# Redesigning a Three-Helix Minibinder for a DUF11 Domain-Containing Protein

The target is a DUF11 domain-containing protein from Flavobacteriaceae.

Target sequence: MTKSVNNPTPLVGSQVTFSVVVTNNGPQDNTGVQVTDLLPSGYTYNSFTVSTGTYNSTTGLWTVGNLINGKSETLQLTGTVNTTGDYLNIAEVTAAGLPDPDSTPNNGVTTEDDYATATIIPTNQASDLSLTK

Starting binder, the first working design: DEKLRRRKKAIRMADAELSNFESPGVKFTKKFRKEFYKAMEIFVYAHELGSNKERKKATKDLQRKLEEYVNQ

Predicted starting complex, target first:
């Protein structure tokens, strides 16, 4: 899993977009894939896009669904930068299954969770700030 | 062992974070990278095994470390 942000030093009050890419490196297909990414208190949620599945902005739950071997899927989260709060955003695979879960007690998630972070350093001012309002 | 695995993960995550900030005019010293790696290792430990209080503290410490460098 990888996570990035389009502007790591944004002005307070501007929007930033996080991109989360989950990849199945195999060797098996996964079913019931869930990724959790809830924007922390440093952001006000605005919008999402997903390449597949659905996203719930209240819980941060991206229901990916099926993720075949070698496939990648992408979540984008856009939020407004608040004046204060926690700015480190975490994405984590919180569920994954195999096509035949009855044959294993493991739902496809290892004992270590697959997770990634991205953060920003908000800025309060630019030299020509009056021109950007 | 698990300690070595967490350290390797912390280095990968720290390099990914720092690469978002590296651009023309933004450079991280070897000293700062080592300090940031230690802070990220504490975060990885806190995220995987820590309490909510430890996770929040480790998150704030990572953020503060970056702020110190970017705002110099």
């Amino acid at each position: 899993m990888t996570k990035s942000v389009n502007n790591p030093t944004p002005l307070v009050g501007s929007q930033v977009t996080f991109s989360v890419v989950v990849t199945n490196n195999g060797p098996q297909d996964n079913t019931g894939v869930q990724v959790t990414d809830l924007l922390p208190s440093g952001y006000t949620y605005n919008s999402f896009t997903v390449s597949t599945g659905t996203y719930n902005s209240t819980t941060g739950l991206w229901t990916v669904g099926n993720l075949i071997n070698g496939k990648s899927e992408t979540l984008q989260l856009t939020g407004t930068v608040n004046t204060t709060g926690d700015y480190l955003n975490i994405a984590e695979v919180t569920a994954a299954g195999l096509p035949d879960p009855d044959s294993t007690p493991n739902n496809g998630v290892t004992t270590e969770d697959d997770y990634a972070t991205a953060t920003i350093i908000p800025t309060n001012q630019a030299s020509d700030l009056s021109l950007t309002k | 062992d698990e300690k070595l695995r967490r350290r390797k993960k912390a280095i990968r995550m720290a390099d990914a974070e720092l690469s978002n900030f590296e651009s023309p005019g933004v450079k991280f010293t070897k000293k700062f990278r080592k300090e940031f790696y230690k802070a990220m290792e504490i975060f990885v430990y806190a995220h995987e095994l820590g309490s909510n209080k430890e996770r929040k503290k480790a998150t704030k410490d990572l953020q503060r470390k970056l702020e110190e460098y970017v705002n110099q």

The structures and effects described here are computed, not measured: likely, but unverified, predictions from a structural model.

## L66F

Leu66 sits on helix 3 of the binder, where its side chain packs against Ile121 of the target. The mutation L66F replaces it with a larger, aromatic residue. Per the model, L66F probably lowers affinity for the target, and the working design stays as it was. Phe66 still reaches Ile121 and adds a contact with the target's Thr119. Elsewhere, however, the binder's His47 loses its packing on Ile90, and Glu67 loses its own on Ile121. The bulkier ring may fit only at its neighbors' expense.

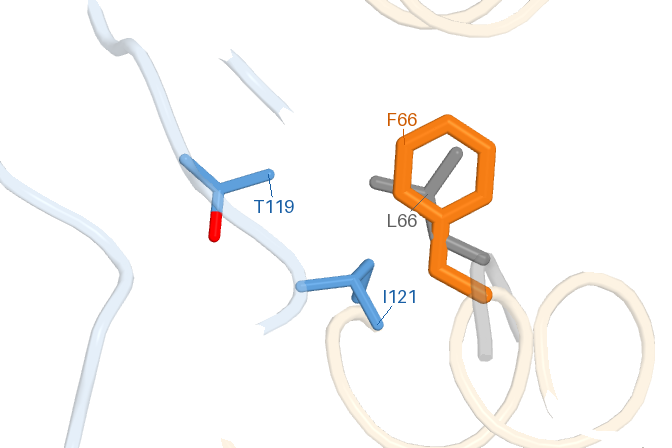
Close-up of L66F, with the old side chain in gray, the new one in orange and target residues Thr119 and Ile121 in blue. The close-ups each come from a single predicted structure, whose polar contacts are dashed; the text counts only contacts that most of the models share.

## Q63Y

Gln63, also on helix 3, packs on the target's Tyr87 and hydrogen-bonds to Thr119 and to the backbone of Ile120. Q63Y puts a large aromatic ring in place of this compact amide. Under Q63Y, the interface with the target is predicted to become weaker, so the mutation is not kept. Tyr63 packs on Tyr87 and Ile121, but both of the old residue's hydrogen bonds disappear. Two contacts made by other binder residues go as well: Lys9 to the backbone of Tyr115, and Leu62 to Leu88. The lost polar contacts are a likely part of the cost.

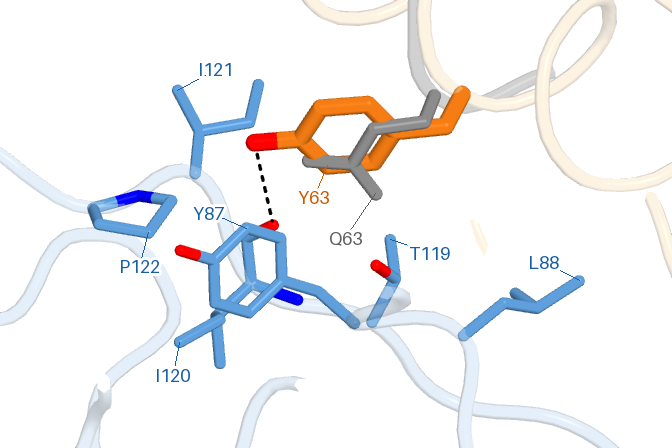
Close-up of Q63Y, drawn with target residues Tyr87, Leu88, Thr119, Ile120, Ile121 and Pro122.

## E67R

Glu67 lies on helix 3 and packs on the target's Ile121. E67R swaps its negative charge for a positive one on a longer side chain. Where E67R is made, this binder's affinity is predicted to climb, and the mutant becomes the working design. Arg67 touches the same Ile121, while the binder's Leu62 loses its contact with Leu88. The contact list therefore shows no clear gain. One possible reason is that an acidic group is poorly placed beside a greasy isoleucine.

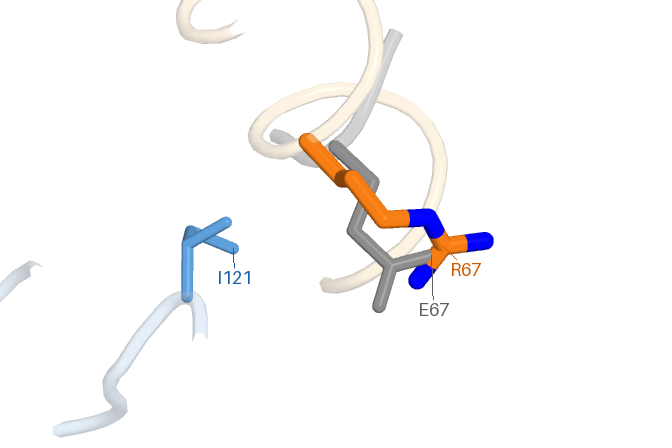
Close-up of E67R beside target residue Ile121.

## F21G

Phe21, on helix 1, packs on five target residues: Pro8, Thr9, Thr119, Ile120 and Ile121. F21G removes the whole side chain. Tried F21G; binding to the target drops sharply, per model, and the working design is unchanged. With Gly21 in place, the model no longer settles on a dependable arrangement of the two proteins, so there are no new contacts to read. Glycine has no side chain with which to replace the broad hydrophobic surface of phenylalanine, which probably accounts for much of the loss.

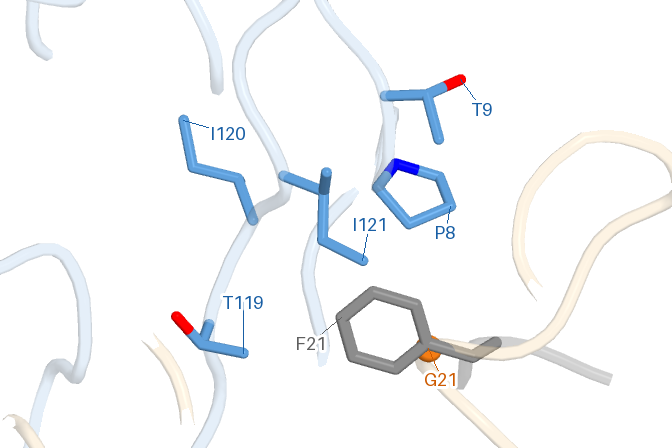
Close-up of F21G, with target residues Pro8, Thr9, Thr119, Ile120 and Ile121.

## M13L

Met13 is on helix 1, packed against the target's Tyr115 and Thr117. M13L exchanges one hydrophobic side chain for another of similar size. Taken on its own, M13L appears to be binding-neutral in the model, and it is not carried forward. Leu13 keeps Tyr115 but trades Thr117 for Ala116. Around it, the binder's Asn20 gains packing on Val5, Phe21 loses Thr119, and Gln63 exchanges its hydrogen bond to Thr119 for one to Asp86. The likeness of the two side chains probably explains the small effect.

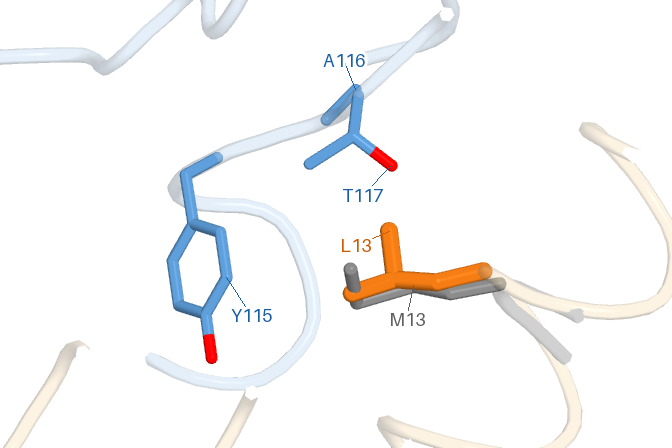
Close-up of M13L, with target residues Tyr115, Ala116 and Thr117.

## V44F

Val44, on helix 2, only just reaches the target, brushing Tyr115. V44F enlarges it to an aromatic residue. Now, when it comes to V44F, binding to the target is predicted to get much worse, and the mutation is dropped. Phe44 does pack on Tyr115, yet the binder's Lys9 loses its hydrogen bonds to the backbone of Glu112 and Tyr115, along with its packing on Glu112. The extra bulk probably disturbs this neighboring set of contacts, which one new aromatic contact does not repay.

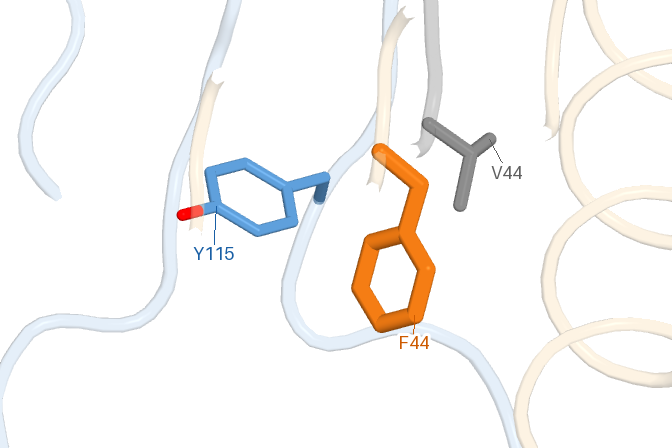
Close-up of V44F, with target residue Tyr115.

## E17T + Q63S

This mutant changes two helices at once. Glu17, on helix 1, packs on the target's Ala118 and hydrogen-bonds to the backbone of Thr119. Gln63, on helix 3, packs on Tyr87 and hydrogen-bonds to Thr119 and to the backbone of Ile120. Both become smaller polar residues. Per the model, E17T + Q63S probably lowers affinity for the target by a large margin, and the working design stands. No dependable arrangement of the complex emerges, so neither new residue can be assigned contacts. Shorter side chains may not span the same distances, but the pair does not show which mutation does the harm.

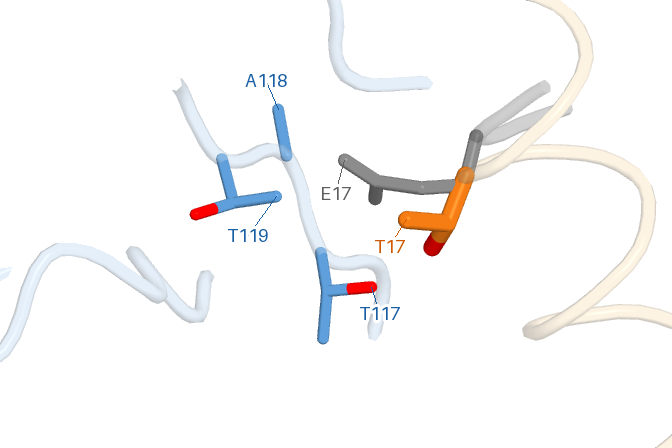
Close-up of the E17T site, with target residues Thr117, Ala118 and Thr119.

## N20Q

Asn20, on helix 1, lies at the edge of a target patch made of Lys3, Ser4, Val5, Pro8 and Ala118, touching each only lightly. N20Q keeps the amide and lengthens the side chain. Under N20Q, the interface with the target is predicted to become neither stronger nor weaker, and the working design keeps Asn20. Gln20 packs on Ser4 and hydrogen-bonds to the backbone of Val5. The longer reach plausibly makes these contacts possible, although they bring no clear predicted benefit here.

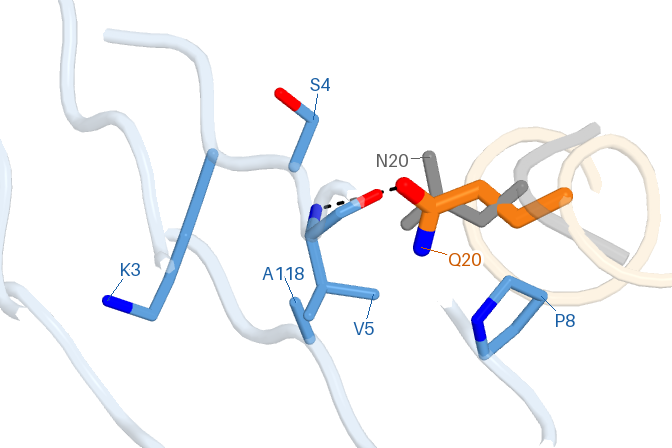
Close-up of N20Q, with target residues Lys3, Ser4, Val5, Pro8 and Ala118.

## T59K

Thr59, on helix 3, packs on the target's Leu88. T59K introduces a long, positively charged side chain. Where T59K is made, this binder's affinity is predicted to climb, and the mutant becomes the working design. Lys59 forms a salt bridge with the target's Asp86. Nearby, the binder's Gln63 turns toward Asp86, Tyr87 and Leu88, giving up its hydrogen bond to Thr119, and Phe21 also loses Thr119. The attraction between opposite charges is the likeliest source of the gain.

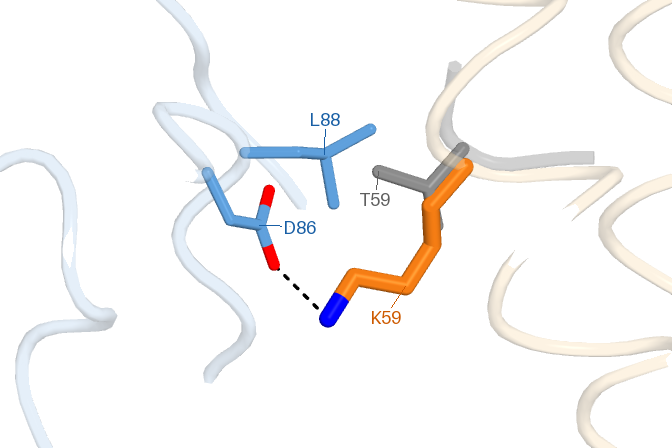
Close-up of T59K, with target residues Asp86 and Leu88.

## H47M

His47, on helix 2, packs on the target's Ile90 and Tyr115 and hydrogen-bonds to Glu92. H47M substitutes a flexible hydrophobic side chain. Tried H47M; binding to the target drops sharply, per model, and His47 stays. Met47 still packs on Ile90 and Tyr115 but has no hydrogen bond to Glu92. The binder's Glu48 also loses its contacts with Tyr115, and Lys9 its hydrogen bond to that residue's backbone. New packing by Phe21 on Thr119 and by Lys59 on Ile90 does not make up for this. Methionine cannot replace histidine's polar contact with an acidic residue, a probable part of the penalty.

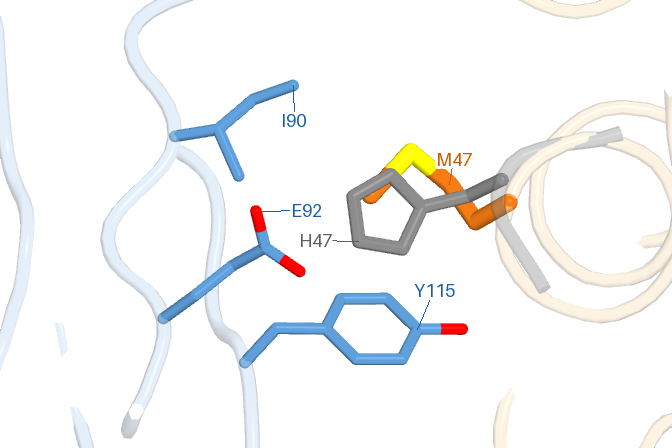
Close-up of H47M, with target residues Ile90, Glu92 and Tyr115.

## N52A

Asn52 is on helix 3 and has no lasting contact with the target. N52A trims it to a small, nonpolar residue. Taken on its own, N52A appears to disfavor binding in the model, and the working design is kept. Ala52 does not touch the target either, and no other contact is seen to change. The contacts leave this result unexplained.

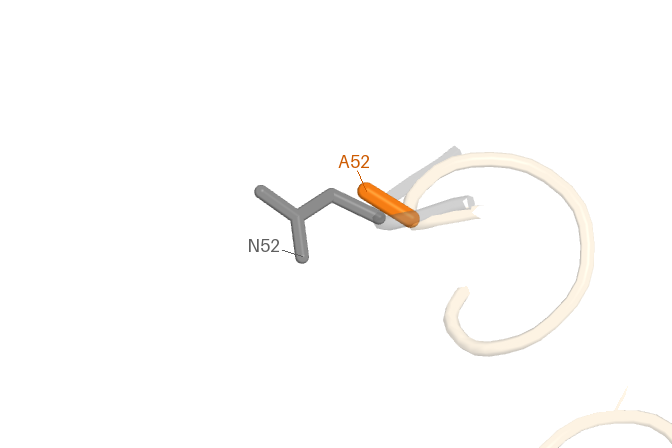
Close-up of N52A, where no target residue is close enough to be drawn.

## N20Q + P24A

Here N20Q returns with a second helix 1 mutation, P24A. In the working design Asn20 packs on the target's Ser4, while Pro24 makes no steady contact. Now, when it comes to N20Q + P24A, binding to the target is predicted to get better, and both mutations enter the working design. Gln20 packs on Ser4 and hydrogen-bonds to the backbone of Val5; Ala24 packs on Pro8. The binder's Phe21 regains Thr119, and Gln63 returns to Thr119 and the backbone of Ile120, leaving Asp86 and Tyr87. N20Q alone was neutral in an earlier working design, so P24A may matter, but it was never tested by itself.

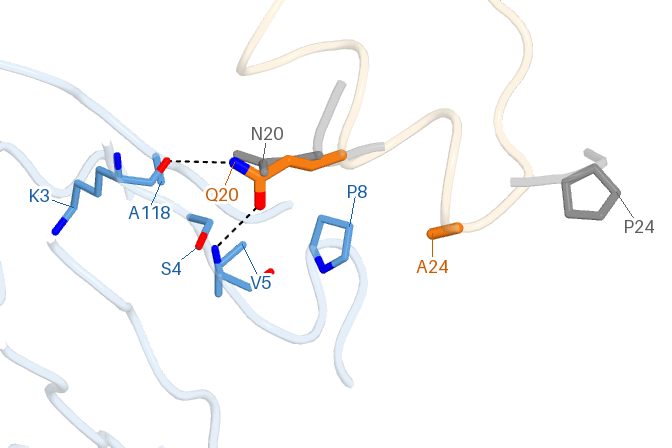
Close-up of N20Q + P24A, with target residues Lys3, Ser4, Val5, Pro8 and Ala118.

## E17P + N71G

Glu17 now packs on the target's Ala118 and Thr119 and hydrogen-bonds to the backbone of Thr119. Asn71, near the end of helix 3, just grazes Ile121. The mutant places proline at 17 and glycine at 71. Per the model, E17P + N71G probably lowers affinity for the target severely, and the working design is retained. Pro17 packs on Leu88 instead, and Gly71 touches nothing. The binder's Met13, Phe43 and His47 lose contacts with Thr117, Leu88 and Ile90 respectively. Proline tends to disrupt helices, a plausible cause, though the two mutations are not separated.

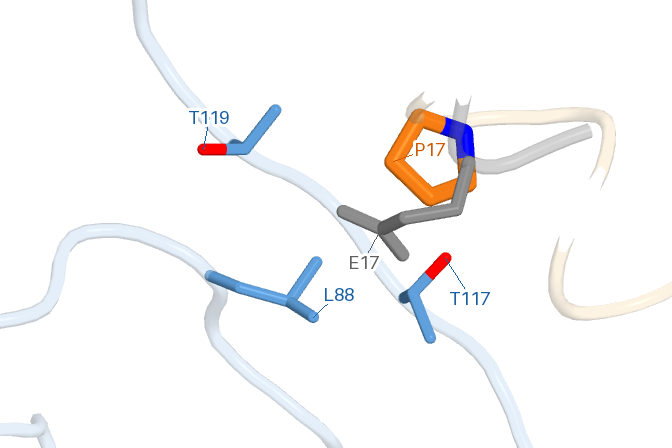
Close-up of E17P, with the old binder laid onto the new pose and target residues Leu88, Thr117 and Thr119.

## H47M + K60R

H47M is now paired with K60R on helix 3. His47 again packs on the target's Ile90 and Tyr115 and hydrogen-bonds to Glu92; Lys60 has no steady target contact. Under H47M + K60R, the interface with the target is predicted to become weaker, and neither mutation is kept. Met47 packs on Ile90, Glu92 and Tyr115 without the hydrogen bond, Arg60 remains out of contact, and the binder's Phe43 loses Leu88. The missing polar contact is again a reasonable suspect, but this pair cannot assign the blame.

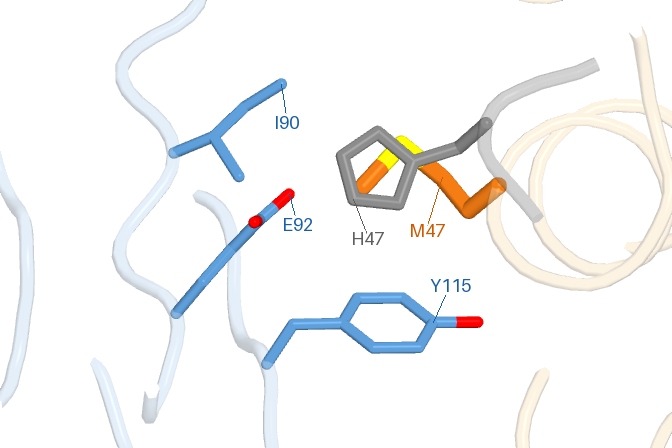
Close-up of the H47M site in the H47M + K60R mutant, with target residues Ile90, Glu92 and Tyr115.

## H47M alone, in the updated design

The same histidine, with the same three target partners, is now changed without K60R. Where H47M is made, this binder's affinity is predicted to slip, and His47 remains in the working design. Met47 keeps Ile90 and Tyr115 but not the hydrogen bond to Glu92, and Phe43 again loses Leu88. H47M is thus unfavorable by itself in this background too, consistent with a need for a polar partner to Glu92.

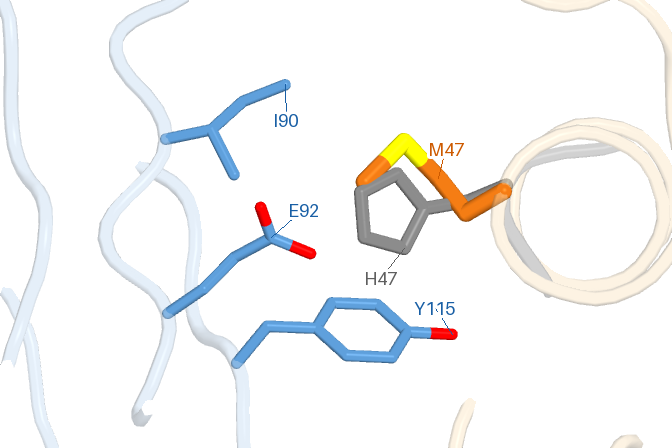
Close-up of H47M made alone, with target residues Ile90, Glu92 and Tyr115.

## E17M

Glu17 still packs on the target's Ala118 and Thr119, with a hydrogen bond to the backbone of Thr119. E17M replaces its charge with a hydrophobic side chain. Tried E17M; binding to the target rises, per model, and the mutant becomes the working design. Met17 gives up the hydrogen bond but packs on Thr117, Ala118 and Thr119. An uncharged, flexible side chain probably suits this patch better than a carboxylate.

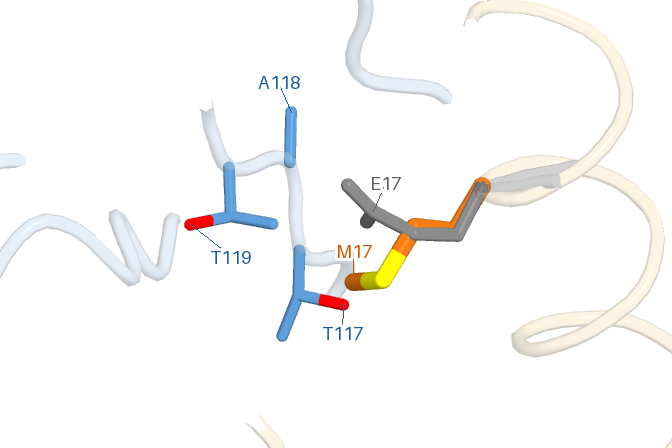
Close-up of E17M, with target residues Thr117, Ala118 and Thr119.

## R67Y

Arg67, gained earlier on helix 3, packs on the target's Ile121. R67Y exchanges it for an uncharged aromatic residue. Taken on its own, R67Y appears to be binding-neutral in the model, and Arg67 stays. Tyr67 packs on the same Ile121. Since arginine and tyrosine score no clear difference, a positive charge seems unnecessary here; avoiding the original negative one may be what counts.

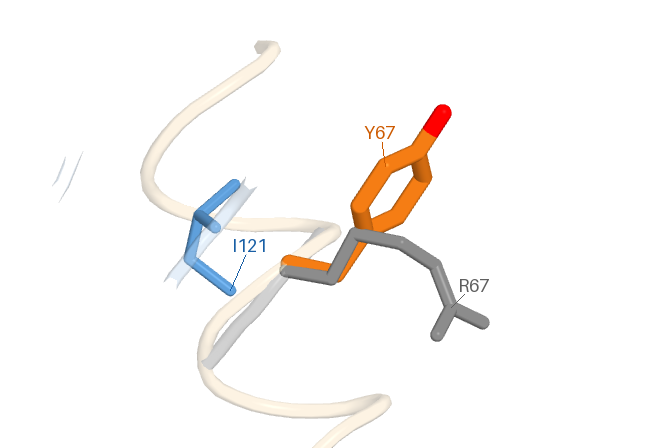
Close-up of R67Y, with target residue Ile121.

## K9Y + Q20W

Both mutations fall on helix 1. Lys9 packs on the target's Glu112 and Tyr115 and hydrogen-bonds to the backbone of both. Gln20 packs on Ser4 and hydrogen-bonds to the backbone of Lys3 and Val5. Now, when it comes to K9Y + Q20W, binding to the target is predicted to get much worse, and the working design is unchanged. Tyr9 keeps Tyr115 and gains Asp113 but loses Glu112. Trp20 packs on Lys3, Ser4, Pro8 and Ala118 without hydrogen bonds. Losing lysine's positive charge beside acidic Glu112 may hurt, but the shares of the two mutations remain unknown.

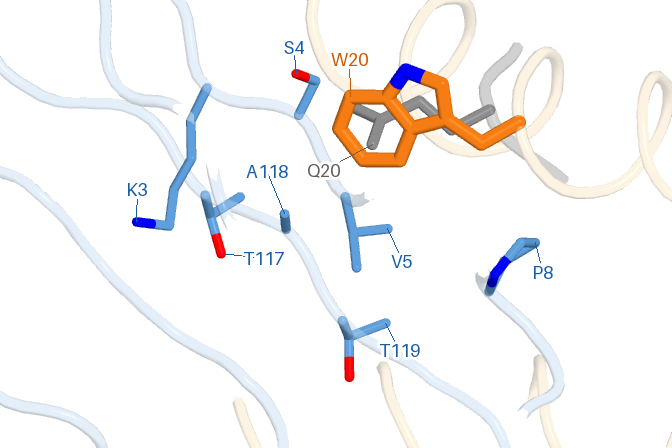
Close-up of the Q20W site, with target residues Lys3, Ser4, Val5, Pro8, Thr117, Ala118 and Thr119.

## Q20M

Gln20, with the same contacts to Lys3, Ser4 and Val5, is now changed alone to a hydrophobic residue of similar length. Per the model, Q20M probably does not alter affinity for the target, and Gln20 stays. Met20 packs on Ser4 and Pro8 but forms no hydrogen bonds. Added hydrophobic packing may roughly offset the lost polar contacts.

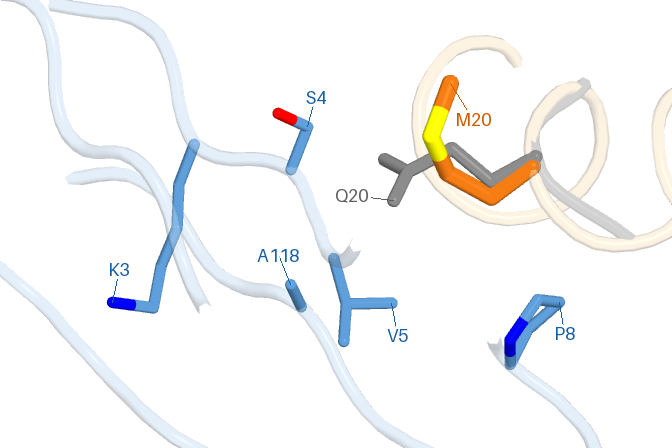
Close-up of Q20M, with target residues Lys3, Ser4, Val5, Pro8 and Ala118.

## The best design

The overall best is the E17M mutant, which carries E17M, N20Q, P24A, T59K and E67R together. Its predicted binding is far better than the starting design's, and its modelled interface is confident.

Final binder sequence: DEKLRRRKKAIRMADAMLSQFESAGVKFTKKFRKEFYKAMEIFVYAHELGSNKERKKAKKDLQRKLREYVNQ

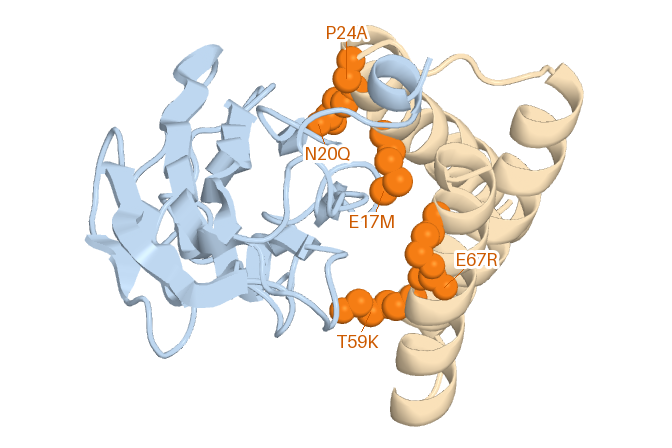
The whole final complex, with the target in pale blue, the binder in pale orange and the side chains that differ from the start as orange spheres.

## What this target wants from a binder

The predictions favor a hydrophobic core on helix 1. Phe21 covers the target's Pro8, Thr9 and Thr119 to Ile121, and its removal is severely damaging. Position 13 accepts methionine or leucine. Position 17 favors methionine over glutamate; threonine and proline there appear only in poor double mutants, so their own effects are uncertain.

Polar and charged side chains matter where the target offers partners. At position 47, histidine is favored over methionine in every comparison, probably for its contact with Glu92. Lysine at 59 suits Asp86. Lysine at 9 contacts Glu112 and Tyr115 and seems worth keeping, though its replacement was tested only alongside Q20W. At 63, glutamine is favored over tyrosine; serine was tried only with E17T.

Other positions are more tolerant. At 67, arginine and tyrosine perform alike, and arginine improves on glutamate. At 20, asparagine and glutamine are predicted to be equivalent, as are glutamine and methionine, while tryptophan remains unresolved. Alanine at 24 is favored only in company with N20Q.

The predictions advise against added bulk at 44 and 66, where new contacts come with losses nearby. They also favor keeping Asn52, for reasons the contacts do not reveal: a residue that does not touch the target is not necessarily free to change.